User: The target is corrinoid adenosyltransferase from the Microgenomates group.

Target sequence: MSITTKTGDKGYTSVAGRRVKKDSKIIEAIGTIDELQAIIEEVEIQKDLYEIMGAIACGNKITNYELRITNLENEIEKLEKKLKPVTKFLIFKKEKARKLNWVRTVVRRAERKVVALRNYKLRITNYELIVIYLNRLSDYFYLLARLREDASSR

Starting minibinder: GKSKKEIIKEAERFIDAVDKDDSSESKRMRRLFKKKFKKNLKNAKSEKDQEDVLKMFKFAFKKSKGKKITNEEEFESAFNIFFGIYLIQNL

Predicted starting complex, target first:
Amino acid sequence: MSITTKTGDKGYTSVAGRRVKKDSKIIEAIGTIDELQAIIEEVEIQKDLYEIMGAIACGNKITNYELRITNLENEIEKLEKKLKPVTKFLIFKKEKARKLNWVRTVVRRAERKVVALRNYKLRITNYELIVIYLNRLSDYFYLLARLREDASSR
Amino acid sequence: GKSKKEIIKEAERFIDAVDKDDSSESKRMRRLFKKKFKKNLKNAKSEKDQEDVLKMFKFAFKKSKGKKITNEEEFESAFNIFFGIYLIQNL
């Protein structure tokens, strides 16, 4: 089903009784977040990403969003305590580290796509918190990639 | 096609056929789904949109069976997750 076709003169279409904005920037943001959820292994993050897609598409509310950001920040802090400060440029060579760094780059692209939606922020529930969440999520995956690269085993 | 009343009956029969658990949590979940379905159906103007509401709710309910939903906020979060899944599969 195309989000960009066939609905009223206000630039919307309907999906299961909810109005969805027919804008290419919205479609691109949703598509990038979909790509992201497809490559992430953490089920709770996948769930967050699905809620974010609905919030962007049709203004669905995201519940407990401050707690979700706080939980992610706590995970980041735990990872930072396990890792030594960076003293040189890091090139990821281990396969799991490279995959996690790839996830980080898709998160950064998703963040850019959502930032590009700033003209729609009044229609996107918790827009500023979604941007913050994605920003933290890229930090999280970077630190995970570093942890996996620093591991003594392969 | 089908009237909204007929579509509501179909959804309720589906919900009751798929989940026969008599726990209070399961009964609450079925009640919340029926209420949410009626609300979304109200906003569906075309016959295609009404069928789409029914398809999405059947999907969401099958995925929710057996889960414990203790309050309306938990229900809304679970529903919005499944809506996101349905949305991306039907873009």

Expert: All structures and binding changes here are computed predictions, unconfirmed by measurement.

User: Binder F83, in helix 4, rests against target V15, R18 and C58. What does F83M do?

Expert: Predicted affinity rises, and this mutant becomes the parent sequence. M83 keeps only C58, while binder D49 gains target R19 and binder I88 gains target Q37. Flexible methionine may let the binder settle better than the rigid ring does.

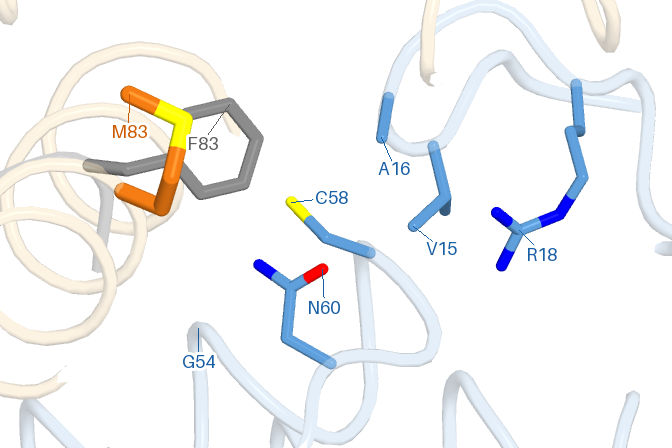
F83M near target V15, R18 and C58, with the old side chain gray, the new one orange and target residues blue. Here and below, any dashes link polar atoms that lie close in one sampled model; a bond that most other predictions lack is treated as absent in the text.

User: What about K45E, at a loop position with no stable hold on the target?

Expert: Predicted affinity is essentially unchanged, so the parent sequence stays. E45 only grazes target G17, probably too peripheral for its charge to matter.

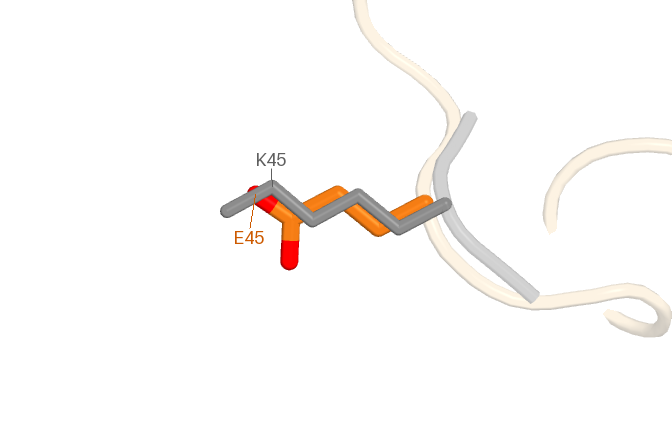
K45E, with no target residue close enough to draw.

User: In helix 2, K36 hydrogen-bonds to target N60, while the terminal L91 brushes target I3 and I30. How does K36Q+L91K fare?

Expert: It ranks far worse and is dropped. The binder can no longer be placed reliably. Losing the lysine's bond or putting a charge near hydrophobic residues could each be responsible.

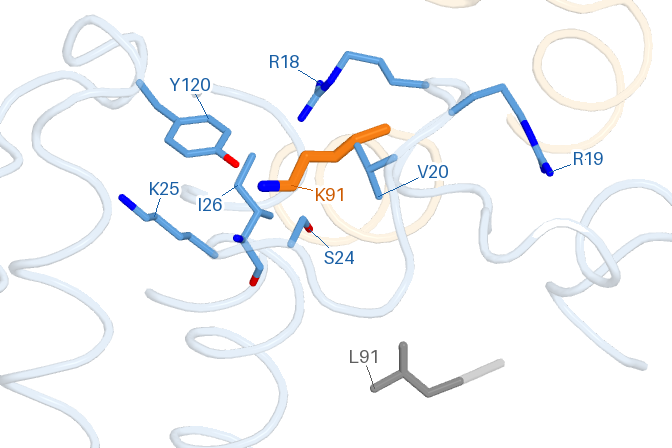
L91K laid onto the earlier pose, with target R18, R19, V20 and I26 among the residues drawn.

User: I81, in helix 4, leans on target E51. What happens with I81V?

Expert: Predicted binding holds level, and the edit is not kept. Valine still reaches E51, so the extra carbon seems dispensable.

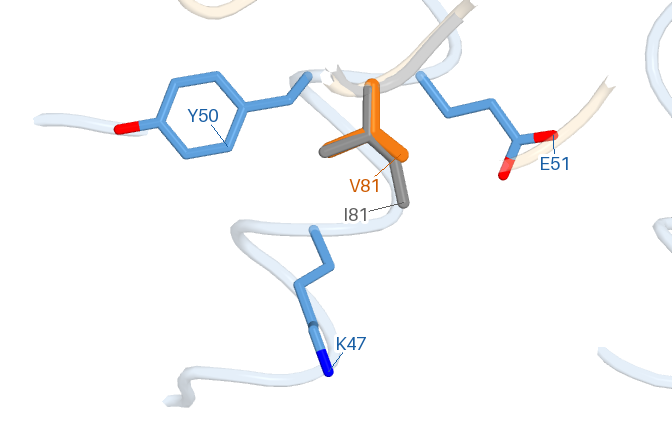
I81V beside target K47, Y50 and E51.

User: N80 sits against target E51 and A55 and hydrogen-bonds to N60 and the K61 backbone. N90 skims target M1, S2 and I3. What about N80H+N90L?

Expert: Predicted affinity falls steeply, and the pair is discarded. No dependable binding arrangement emerges. A histidine ring may not fit where the small amide makes its bonds, though this mutant cannot separate the edits.

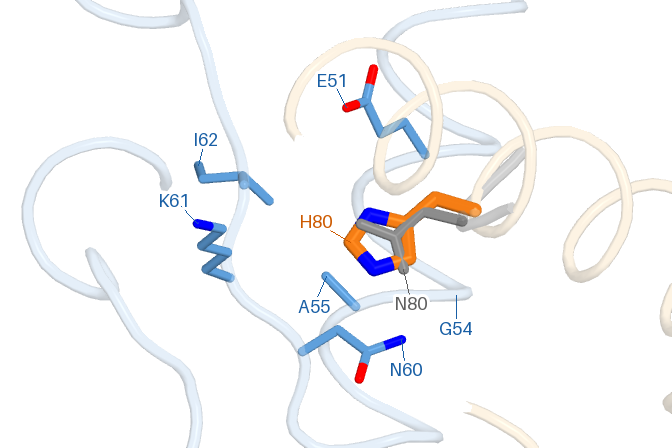
N80H laid onto the earlier pose, near target E51, A55, N60 and K61.

User: And E72Q+I81R? E72 makes no lasting target contact, and I81 lies against target E51.

Expert: It ranks about the same, leaving the parent sequence in place. Q72 stays off the interface, R81 touches target K47 and E51, and binder I88 loses target Q37. Position 81 apparently accepts quite different side chains.

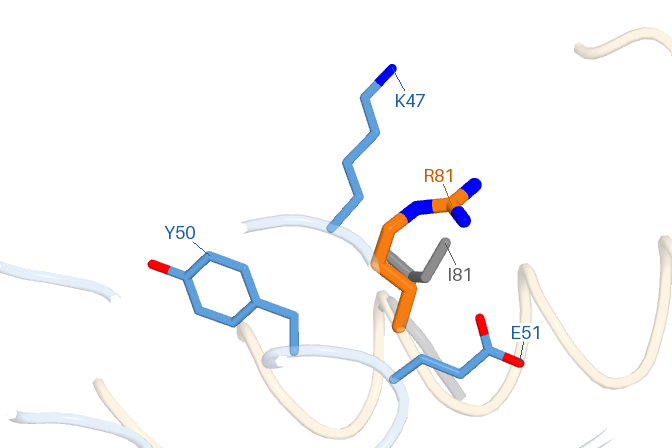
I81R beside target K47, Y50 and E51.

User: K39, in helix 2, lightly touches target G59 and N60. What does K39Q do?

Expert: Predicted affinity hardly moves, so K39 stays. Glutamine loses those contacts, while binder D52 gains a hydrogen bond to target S14. The lysine seems to contribute little.

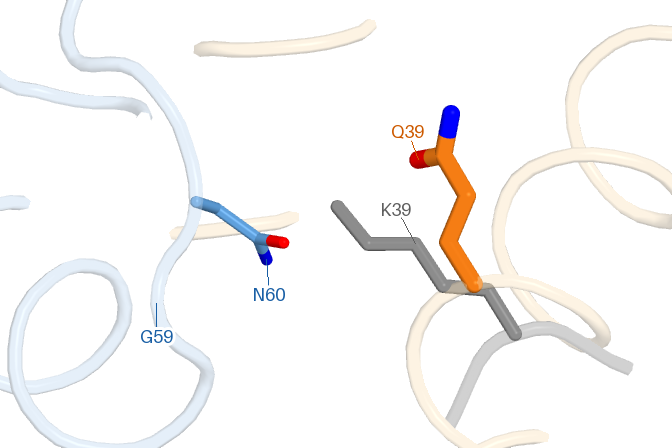
K39Q near target G59 and N60.

User: How about N90I, where the asparagine skims target M1, S2 and I3?

Expert: The ranking is much the same, and the edit is left out. I90 grazes target S14. Binder D49 gains a salt bridge with target R19 and binder L91 meets target T13, but binder I88 loses target Q37. These changes may offset one another.

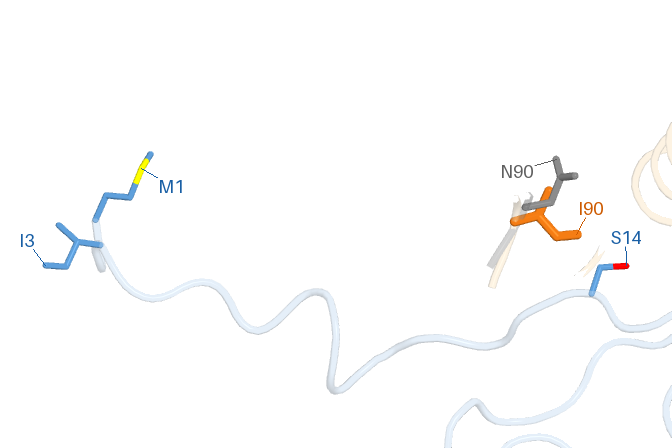
N90I with target M1, I3 and S14.

User: K36 bonds to target N60, and K55, in helix 3, brushes target M1. What comes of K36L+K55L?

Expert: The pair is predicted to diminish binding greatly and is dropped. The binder's placement becomes uncertain. Leucine cannot make the bond to N60, and both mutants lacking K36 rank far worse, which suggests it matters, although neither isolates it.

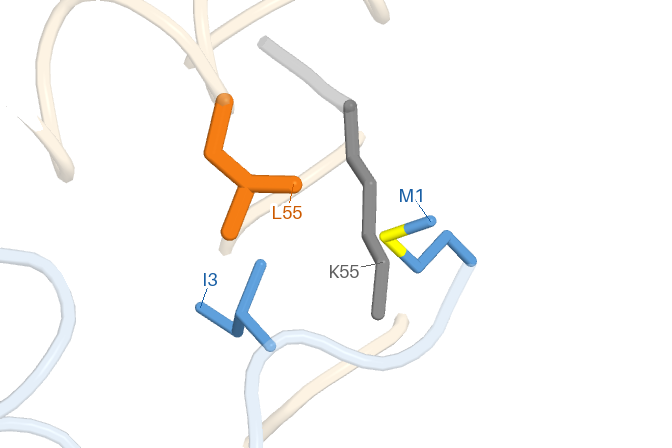
K55L near target M1 and I3.

User: Loop residue T70 has no regular contact with the target. What about T70K?

Expert: Predicted affinity is steady, and the parent sequence stands. Lysine also stays clear of the target, so its charge probably finds no partner.

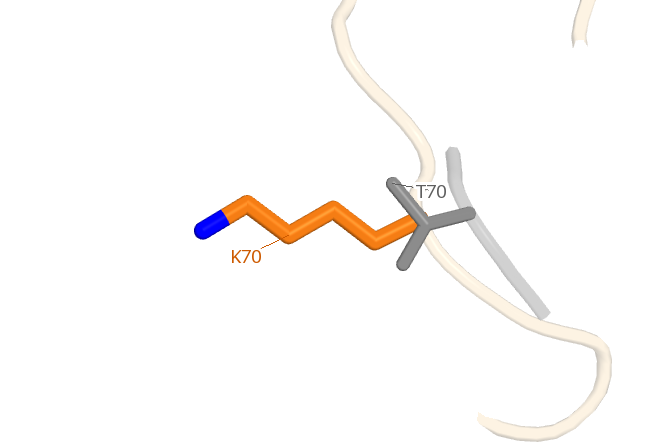
T70K, with no target residue within drawing range.

User: What does N80R do to a position that touches target E51 and A55 and bonds to N60 and the K61 backbone?

Expert: Predicted affinity is far lower, so N80 is retained. The prediction finds no trustworthy pose, and here a single edit is responsible. Despite the nearby acidic E51, arginine, like histidine, is probably too bulky to reproduce asparagine's bonds.

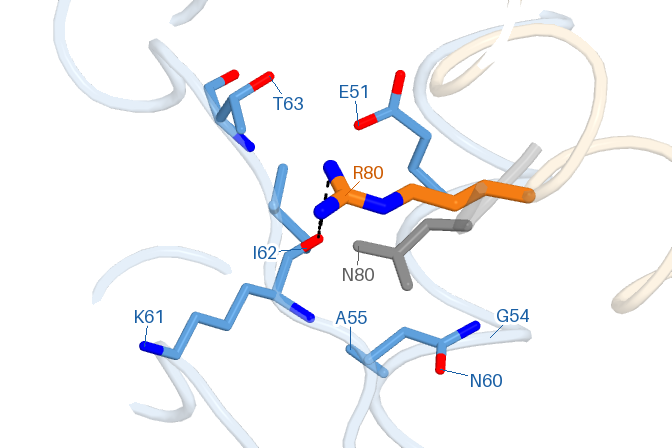
N80R among target E51, A55, N60 and K61.

User: And K39R, given that lysine's light touch on target G59 and N60?

Expert: It is predicted to boost binding and joins the parent sequence. R39 hydrogen-bonds to target N60 and the backbone of C58 and G59. Its broad guanidinium group likely bridges sites that neither lysine nor glutamine holds. Binder D49 also forms a salt bridge with target R19, while binder I88 loses target Q37 and Y50.

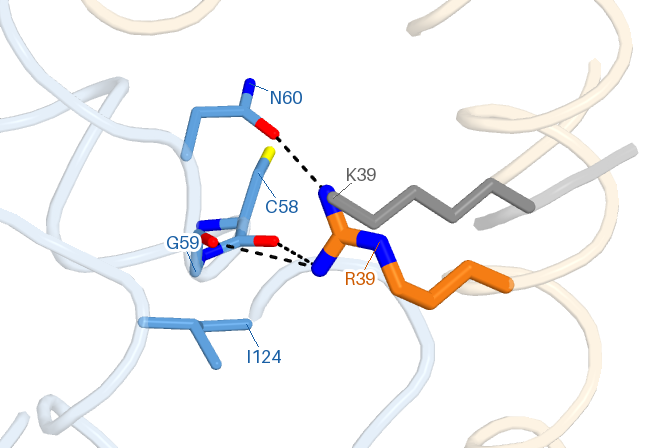
K39R with target C58, G59, N60 and I124.

User: Loop residue A44 nestles against target G17. How does A44E fare?

Expert: Predicted affinity falls sharply, and the edit is rejected. The binder shifts, leaving E44 without a stable contact. Binder R39 loses its bonds to target C58 and N60, and binder D49 no longer rests on target R19. The close approach to G17 probably leaves no room for glutamate.

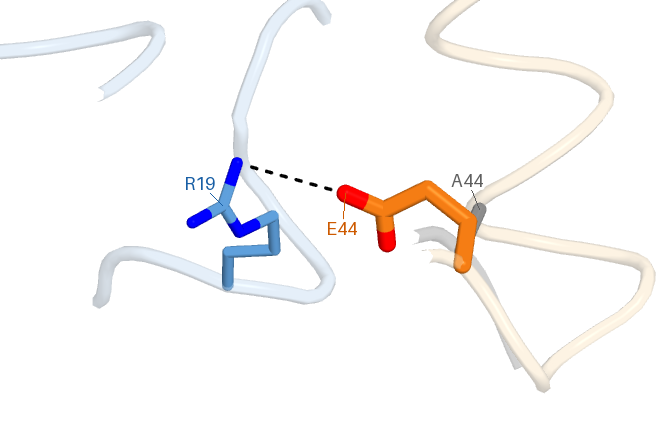
A44E near target R19, with the old binder laid onto the new pose.

User: In helix 4, S77 hydrogen-bonds to target E51 and R68, and I85 lies on target Y50. What about S77P+I85T?

Expert: This mutant ranks much worse and is not kept. P77 merely brushes target E51 and T63, and T85 scarcely reaches Y50. Binder L87 loses target I30, though binder A44, N80 and I88 gain contacts. Proline removes a hydroxyl and may distort the helix, while threonine offers less hydrophobic surface; either could be costly.

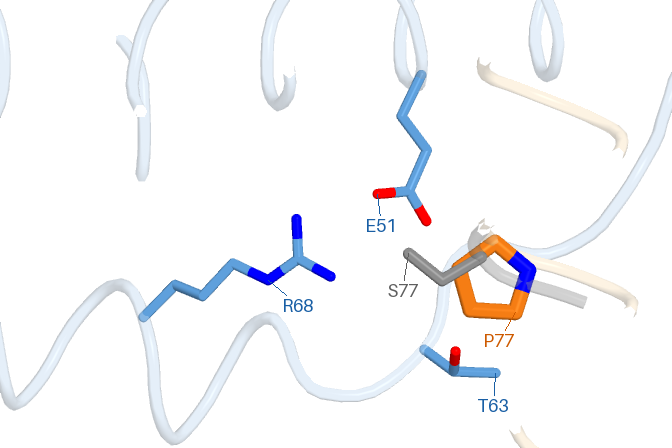
S77P beside target E51, T63 and R68.

User: Neither R30, in helix 2, nor K48, in helix 3, holds on to the target. What does R30K+K48E do?

Expert: Predicted affinity is higher, and both edits are carried forward. Neither new residue makes a stable contact, but binder K36 settles against target N60, binder N40 bonds to the target C58 backbone, and binder I88 regains target Y50. The contacts do not show why, or which edit helps.

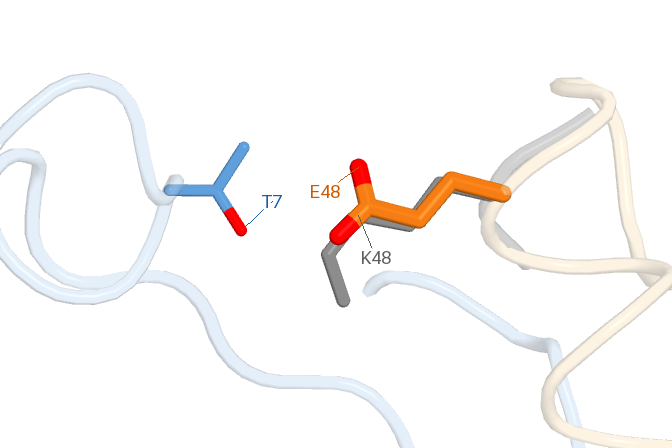
K48E near target T7.

User: N43, in helix 2, rests on target R18, and I88, in helix 4, on target D34, Y50 and M53. How about N43E+I88S?

Expert: The mutant ranks better and becomes the parent sequence. E43 keeps R18 and adds a salt bridge with target R123, while S88 trades its packing for a hydrogen bond to D34. Binder E48 now bonds to target T7 and pairs with R19, and binder D52 meets target S14, though binder L87 loses target I30. Better polar matching is a plausible reason, but neither edit can be credited alone.

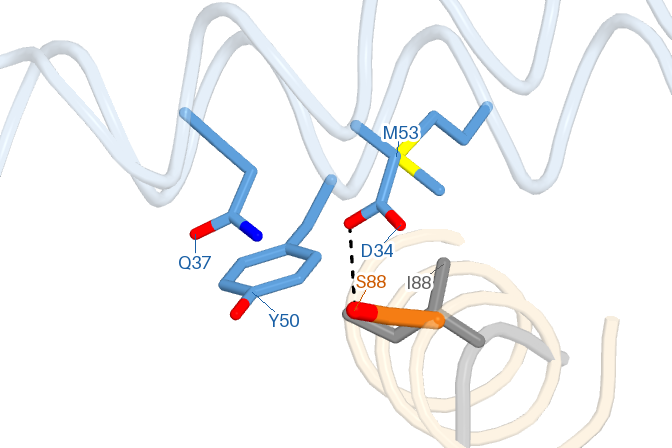
I88S among target D34, Q37, Y50 and M53.

User: D52, in helix 3, touches target S14 and forms a salt bridge with R19. E73, in helix 4, lies against target T63. What happens with D52E+E73D?

Expert: Predicted binding is about equal, so neither edit is adopted. E52 loses the salt bridge, both new residues make only faint contact, and binder D49 slips off R19. New links from binder N40, E43 and D49 to target A16, R18 and S14, respectively, may compensate.

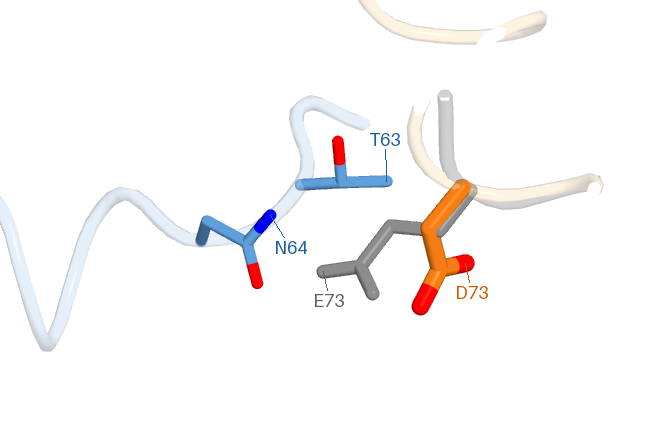
E73D beside target T63 and N64.

User: Q89 has no persistent target contact, while L91 sits among target T13, V15, I27 and I30. What about Q89E+L91V?

Expert: Predicted affinity is lower, and the parent sequence stays. E89 remains off the interface, V91 only grazes target S14, V15 and I27, and binder N80 loses target A55. Valine is probably too short for this largely hydrophobic patch, though the added charge at 89 may contribute.

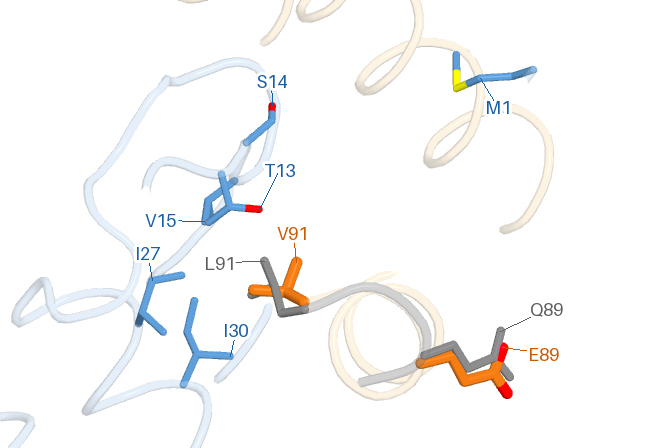
Q89E+L91V with target T13, S14, V15, I27 and I30.

User: Which design is best overall, and what does this target want?

Expert: The best carries R30K+K39R+N43E+K48E+F83M+I88S. Its predicted affinity is far higher than at the start, and its interface is modelled with confidence.

Final sequence: GKSKKEIIKEAERFIDAVDKDDSSESKRMKRLFKKKFKRNLKEAKSEEDQEDVLKMFKFAFKKSKGKKITNEEEFESAFNIFMGIYLSQNL

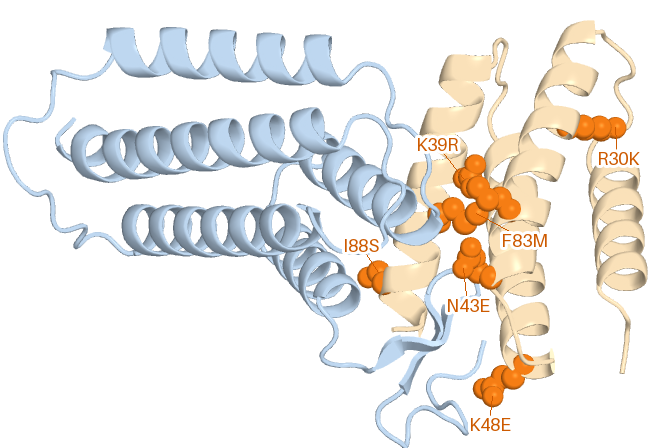
The final complex, with the target pale blue, the binder pale orange and side chains that differ from the start as orange spheres.

The predictions favor hydrogen bonding to the target's C58 to K61 stretch, through a compact asparagine at binder position 80 and arginine at 39, supported by N40 and probably K36. They also favor acidic residues facing the target's arginines, with binder E43 at R123 and binder E48, D49 and D52 at R19, although the bridge from 52 appears replaceable.

Along helix 4 and the tail, the favored design mixes hydrophobic and polar contacts. Binder M83 meets target C58, I85 meets target Y50, L87 meets target M53 and A57, and L91 fills the patch around target V15, I27 and I30. Small hydroxyl groups at binder positions 77 and 88 bond to target E51 and D34. Binder positions 45, 70, 72, 81 and 90 tolerate the edits tried.

The clearest things to avoid are a bulky residue at binder position 80 and glutamate in place of the small A44. On the less certain evidence of paired edits, the predictions also argue against replacing K36, putting proline at 77 or threonine at 85, and shortening or charging L91.